Client: The target is a bacterial type III effector.

Target sequence: MPITTFINKVKTNQSVSFDDTMHIINEHYQYTPTTFSNGLGDNSVTNAAGSNEGSCKIFAFAQLNQLDQQHTLNLFGDFYHQDVLNDPDGNDHQNIRNFMQYGWEGIQFSETNSLRLK

Starting nanobody: EVQLVESGGGLVQPGGSLRLSCAASGFTFRYYDMGWFRQAPGQEREFVAWISSSGSGTYYSDSAKGRFTISRDNAKNTVYLQMNSLKPEDTGVYFCAKPKGIDSPRRGLLSWGQGTQVTVSS

Consultant: The structures and binding effects are computed rather than measured, and may be mistaken.

Client: What about S52T+Y59F in the binder? S52 hydrogen-bonds to target E53, and Y59 rests on target G50.

Consultant: It comes out behind the starting design in the prediction, with no reliable pose. Threonine's extra methyl may crowd the contact with E53, though the lost tyrosine hydroxyl could also matter. The start remains the baseline.

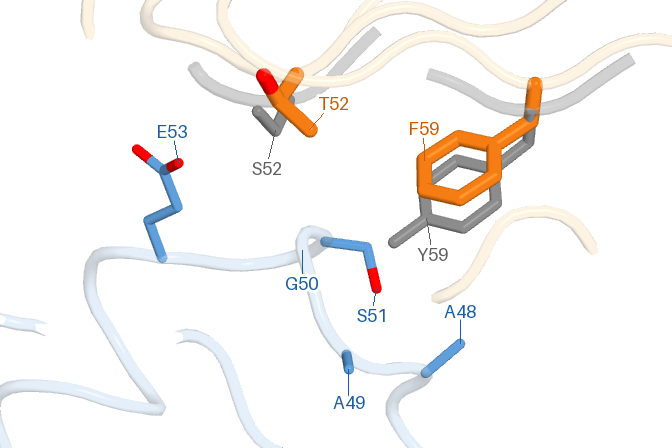
S52T+Y59F beside target A48, A49, G50, S51 and E53, with old side chains gray, new ones orange and target residues blue. Dashes in these pictures mark polar contacts in a single prediction; the description keeps to bonds found in a majority of the models.

Client: And D33E+G57W? D33 hydrogen-bonds to the backbone of target N52, while G57 grazes target G50.

Consultant: The prediction is about level, so neither is kept. E33 retains the bond and touches target S51, and W57 lies against target P33, A49 and G50. Hydrogen bonds elsewhere are both gained and lost, perhaps cancelling out.

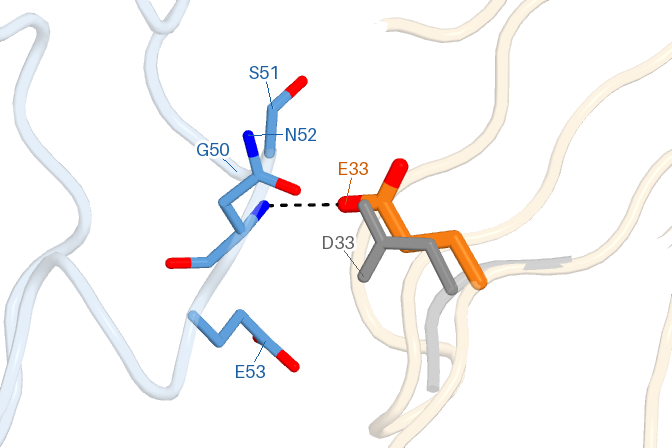
D33E near target G50, S51, N52 and E53.

Client: How does Y31I+R107K fare? Binder Y31 contacts target F18, D19 and F79, hydrogen-bonding to D19. R107 has no lasting partner.

Consultant: It is predicted to destabilize the complex greatly, and its placement is uncertain. Branched isoleucine may fit that partly aromatic patch less well than a flat ring, but its effect isn't isolated.

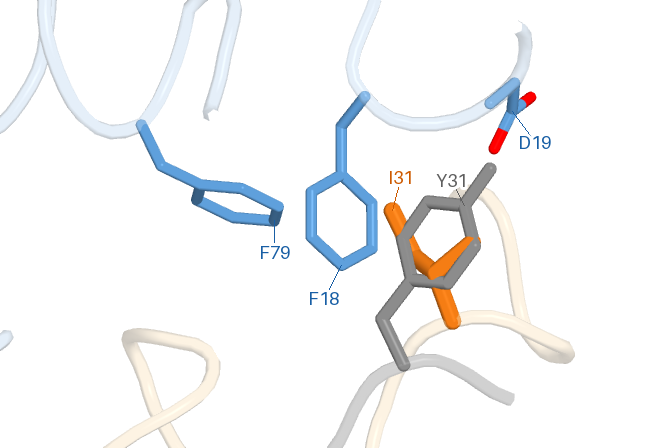
Y31I with target F18, D19 and F79.

Client: R30Y+S52T changes the salt bridge to target D19 and the hydrogen bond to target E53. What happens?

Consultant: This mutant falls far behind in the prediction, without a dependable pose. Tyrosine cannot replace arginine's charge, and S52T has now appeared in two losing mutants, so either could be responsible.

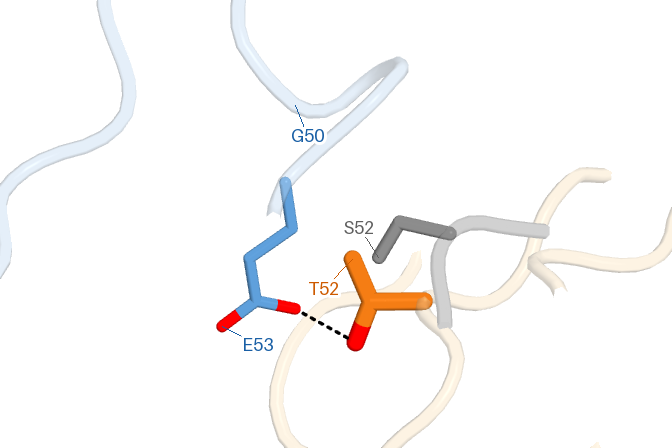
S52T beside target G50 and E53.

Client: What of D33T+D103M? D33 bonds to the target's N52 backbone. D103 sits against target N52 and N95, hydrogen-bonding to S55 and N95.

Consultant: The prediction puts it far behind, with no trustworthy structure. Methionine probably suits that polar site poorly, and threonine may not reach the backbone.

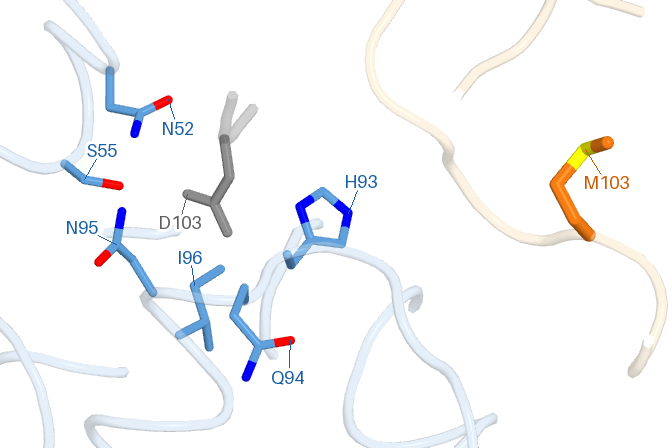
D103M, laid onto the earlier design's pose, among target N52, S55, H93, Q94, N95 and I96.

Client: And Y31F+P105L? Binder Y31 has its hydrogen bond to target D19, while P105 makes no consistent contact.

Consultant: It comes out ahead in the prediction and becomes the baseline. F31 still touches target F18, D19 and F79 without the hydrogen bond, and L105 reaches target V45 and Q94. The hydroxyl appears dispensable, and leucine plausibly adds useful packing, though the two changes come together.

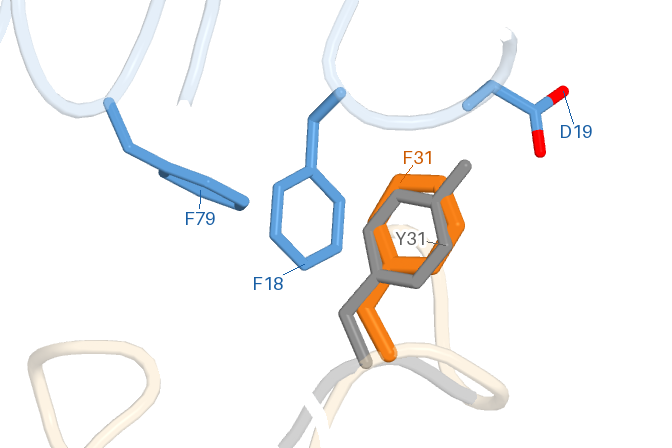
Y31F against target F18, D19 and F79.

Client: What does R30S+S56E do? R30 pairs with target D19, and S56 just brushes target P33 and E53.

Consultant: Strong destabilization is predicted, and no pose is convincing. Losing the salt bridge may be costly here. Glutamate also brings negative charge near E53, but this pair cannot show whether that matters.

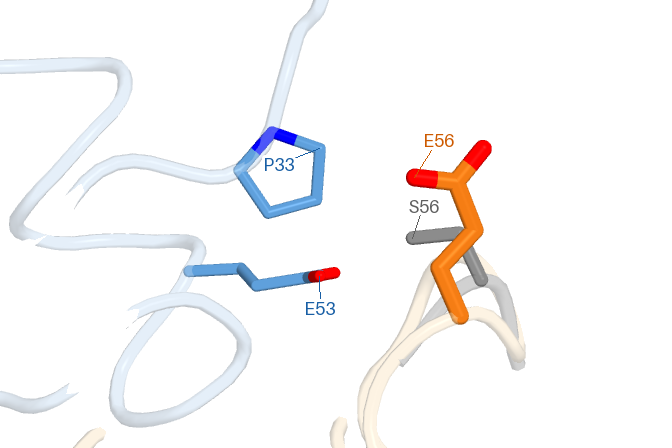
S56E near target P33 and E53.

Client: How about R30Y+I102V? R30 has that same salt bridge, and I102 nestles among target F18, F76, F79 and H93.

Consultant: It lands far behind in the prediction, with its position unresolved. Valine is one carbon smaller and may underfill the aromatic pocket, on top of the charge lost at binder position 30.

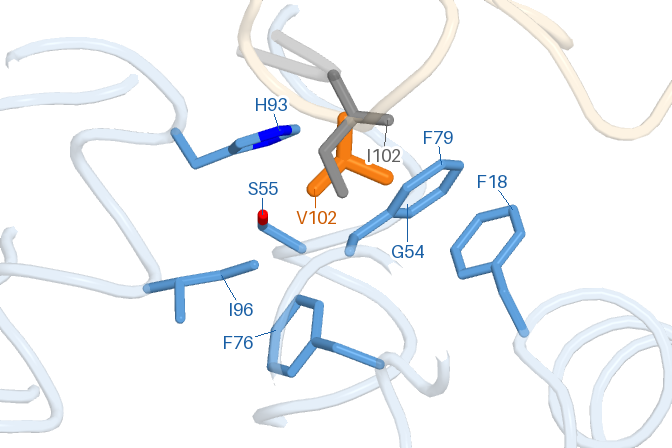
I102V among target F18, G54, S55, F76, F79, H93 and I96.

Client: And R30N+F31Y? Both old residues touch target D19, with F31 also against target F18 and F79.

Consultant: This pair is predicted to destabilize the complex. Binder Y31 regains its hydrogen bond to D19, but N30 has no steady partner. The restored bond apparently doesn't make up for the salt bridge.

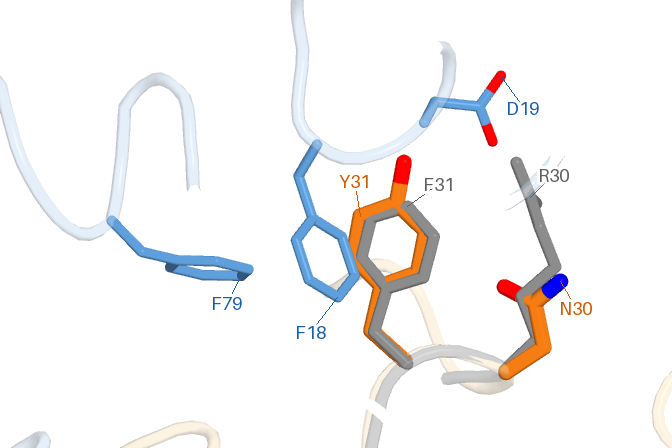
R30N+F31Y with target F18, D19 and F79.

Client: What about S52G+D103F? S52 hydrogen-bonds to target E53, and D103 to target S55 and N95.

Consultant: It comes out far behind in the prediction and has no credible pose. Neither new residue offers side-chain hydrogen bonds, and phenylalanine is probably too bulky and nonpolar for the aspartate's site.

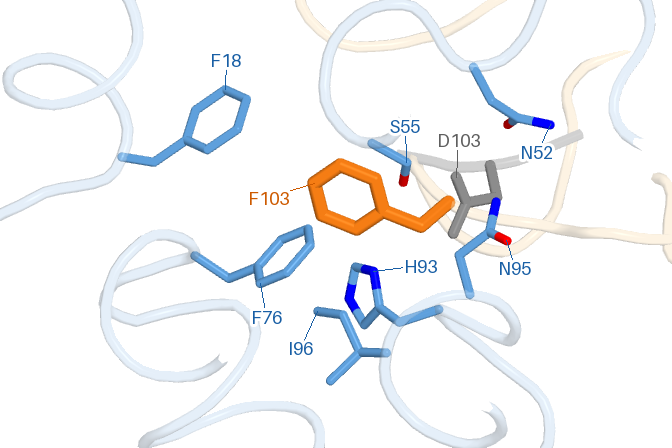
D103F amid target F18, N52, S55, F76, H93, N95 and I96.

Client: How does D33E+G57W fare on this baseline? D33 still bonds to the target's N52 backbone, and G57 skims target G50.

Consultant: Now it is predicted to stabilize the complex, and both substitutions join the baseline. E33 keeps the backbone bond, W57 rests on target P33, and the binder's S53 backbone bonds to target E53. Tryptophan against proline is plausibly favorable, but the contacts don't clearly explain why this pair was neutral earlier.

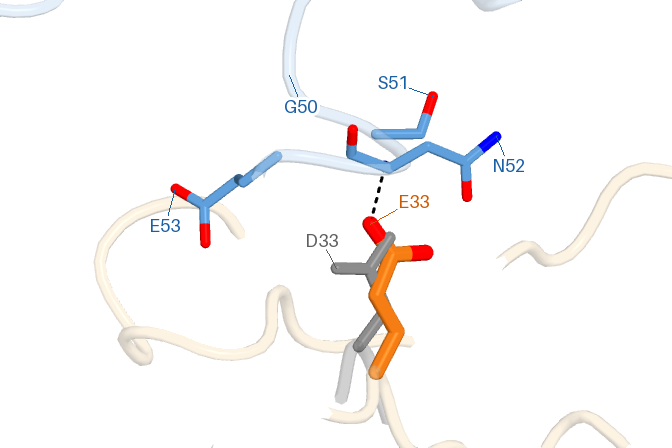
D33E alongside target G50, S51, N52 and E53.

Client: And F31M+Y32V? F31 now leans on target D19, and Y32 on target F79.

Consultant: The prediction has it far behind, with no settled placement. Removing two neighboring rings may cost packing or reshape this binder loop, and their shares can't be separated.

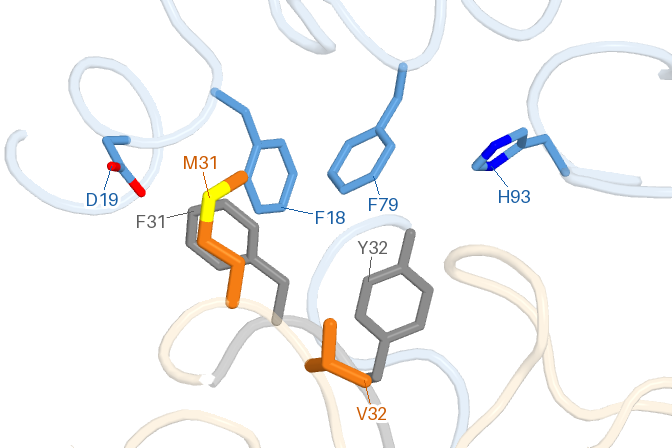
F31M+Y32V near target F18, D19, F79 and H93.

Client: What of S54G+R106L? S54 has no regular contact at this stage, while R106 lies against target Q94.

Consultant: A large destabilization is predicted. Neither new residue holds a target contact. Leucine may lack arginine's reach and polarity, and glycine may loosen its loop.

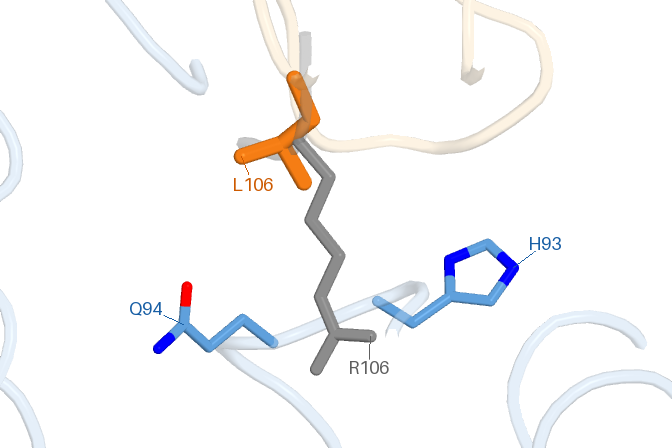
R106L by target H93 and Q94, with the old binder laid onto the new pose.

Client: How about E33D+I102G? E33 bonds to the target's N52 backbone. I102 contacts target F18, F76 and F79, and its backbone bonds to target H93.

Consultant: It trails far behind in the prediction, and the pose is unreliable. Aspartate served at position 33 in earlier baselines, so emptying the aromatic pocket is the likelier cause.

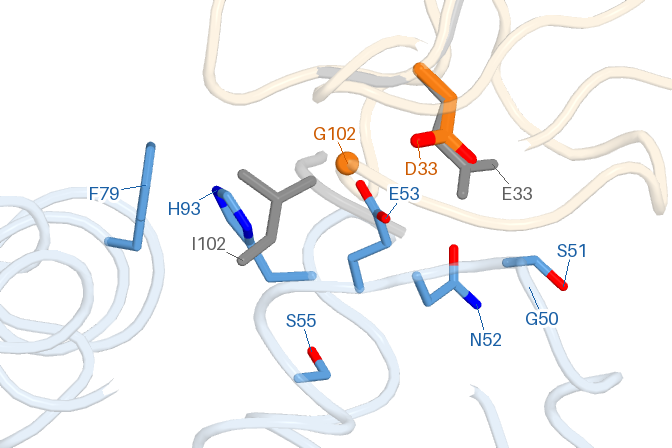
E33D+I102G, laid onto the earlier design's pose, with target G50, S51, N52, E53, S55, F79 and H93.

Client: And S54N+D103L? S54 still lacks a partner, while D103 touches target N52 and bonds to the side chain and backbone of target N95.

Consultant: This is predicted to destabilize the complex severely, leaving no clear pose. Every nonpolar replacement of D103 has fared badly, which suggests its hydrogen bonds matter, although each came with another substitution.

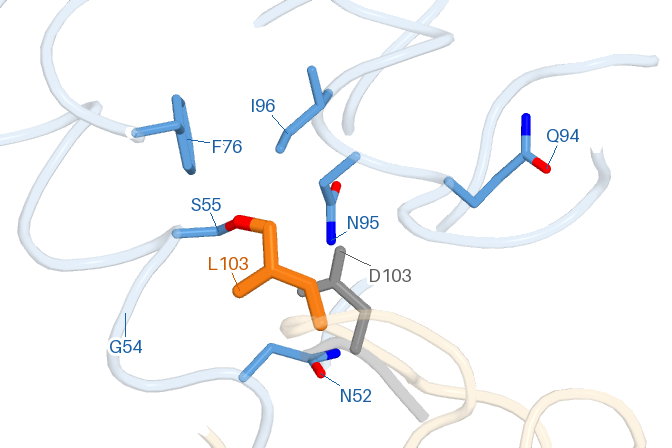
D103L among target N52, G54, S55, F76, Q94, N95 and I96.

Client: What does Y32M+S56E do? Y32 contacts target F79, and S56 has no persistent contact.

Consultant: The mutant comes out ahead in the prediction and is the new baseline. M32 has no steady partner and E56 only grazes target Q30, so their own contacts don't explain it. Binder T28 now meets target D19, and L105 meets target N52, hinting at a shifted fit. Evidently S56E is tolerable in this setting.

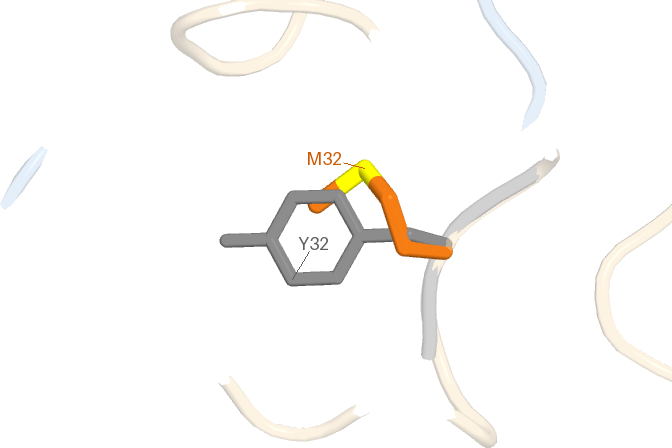
Y32M, with the old binder laid onto the new pose and no target residue close enough to draw.

Client: And S53N+R106T? S53 bonds to target E53 through both backbone and side chain, and R106 bonds to the target's N91 backbone.

Consultant: It drops far behind in the prediction. N53 hardly reaches E53, and T106 has no stable contact. Binder R30 regains its salt bridge and F31 returns to target F18 and F79, while T28 leaves target D19 and F31 leaves target M22. The lost hydrogen bonds probably outweigh what is recovered.

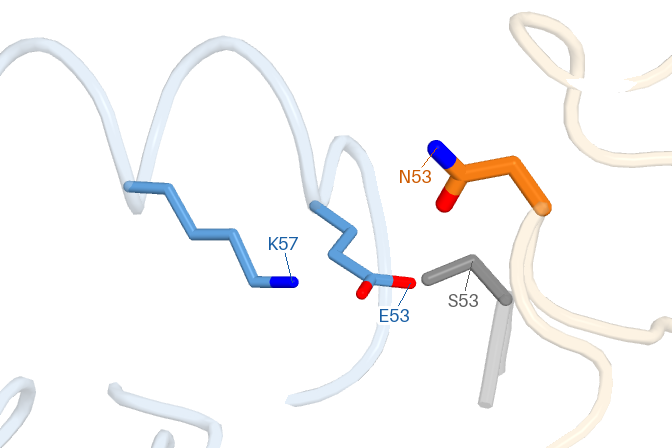
S53N beside target E53 and K57.

Client: How about E33V+S52N? E33 bonds to the backbone of target N52 and E53, close to E53's like charge. S52 only brushes E53.

Consultant: Heavy destabilization is predicted, with no firm pose. Valine removes the possible repulsion but cannot make those bonds, which may matter more. Asparagine could also crowd binder position 52.

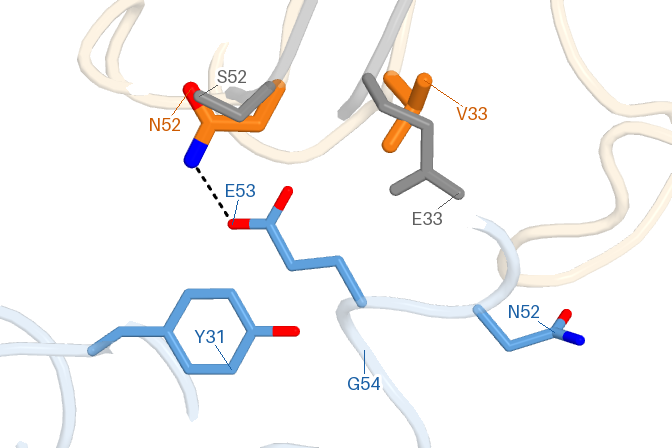
E33V+S52N near target Y31, N52, E53 and G54.

Client: And W57I+L109N? W57 bonds to the backbone of target Y31 and covers target T32 and P33. L109 rests on target D92.

Consultant: The prediction places it far behind. I57 touches target P33 and G50 but lacks the hydrogen bond, and N109 makes only glancing contact with target N91 and D92. Losing tryptophan's broad ring and donor, leucine's packing, or both could account for it.

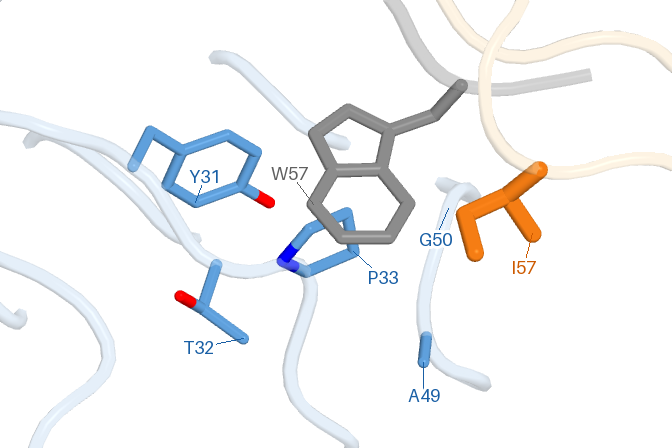
W57I with target Y31, T32, P33, A49 and G50.

Client: Which design is best overall?

Consultant: The one carrying Y31F+Y32M+D33E+S56E+G57W+P105L. It comes out far ahead of the start in the prediction, and its interface is modelled with confidence.

Final sequence: EVQLVESGGGLVQPGGSLRLSCAASGFTFRFMEMGWFRQAPGQEREFVAWISSSGEWTYYSDSAKGRFTISRDNAKNTVYLQMNSLKPEDTGVYFCAKPKGIDSLRRGLLSWGQGTQVTVSS

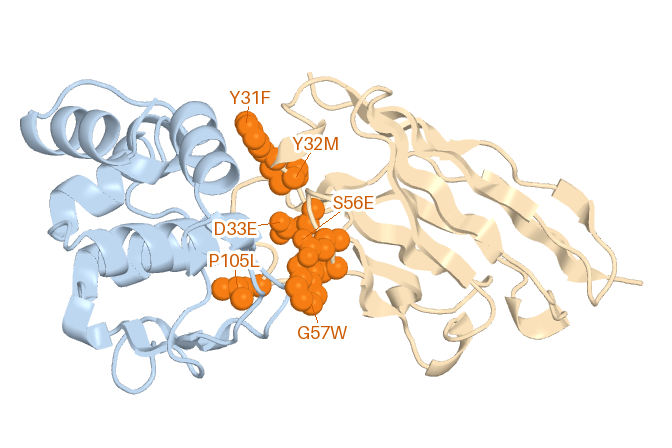
The whole final complex, with the target pale blue, the binder pale orange and side chains that differ from the start as orange spheres.

Client: So what does this target want from a binder?

Consultant: The predictions favor a hydrophobic anchor beside a polar one. Binder I102 fills the pocket lined by target F18, F76 and F79, while D103 hydrogen-bonds around target S55 and N95. Nearby, S104 bonds to target N52, L105 covers target V45 and Q94, R106 reaches the target's N91 backbone, and L109 meets target D92.

In the other binder loops, they favor an acidic residue at 33 for the target's N52 backbone, serines at 52 and 53 beside target E53, tryptophan at 57 over target P33, and an aromatic ring at 31 near target D19. Arginine at 30 is worth keeping, since every mutant replacing it falls behind, although T28 takes over the D19 contact in the final model.

They disfavor shrinking I102, making D103 or position 33 nonpolar, and shortening R106. Because the substitutions come in pairs, each preference is an inference, and a pair that is neutral on one baseline can help on another.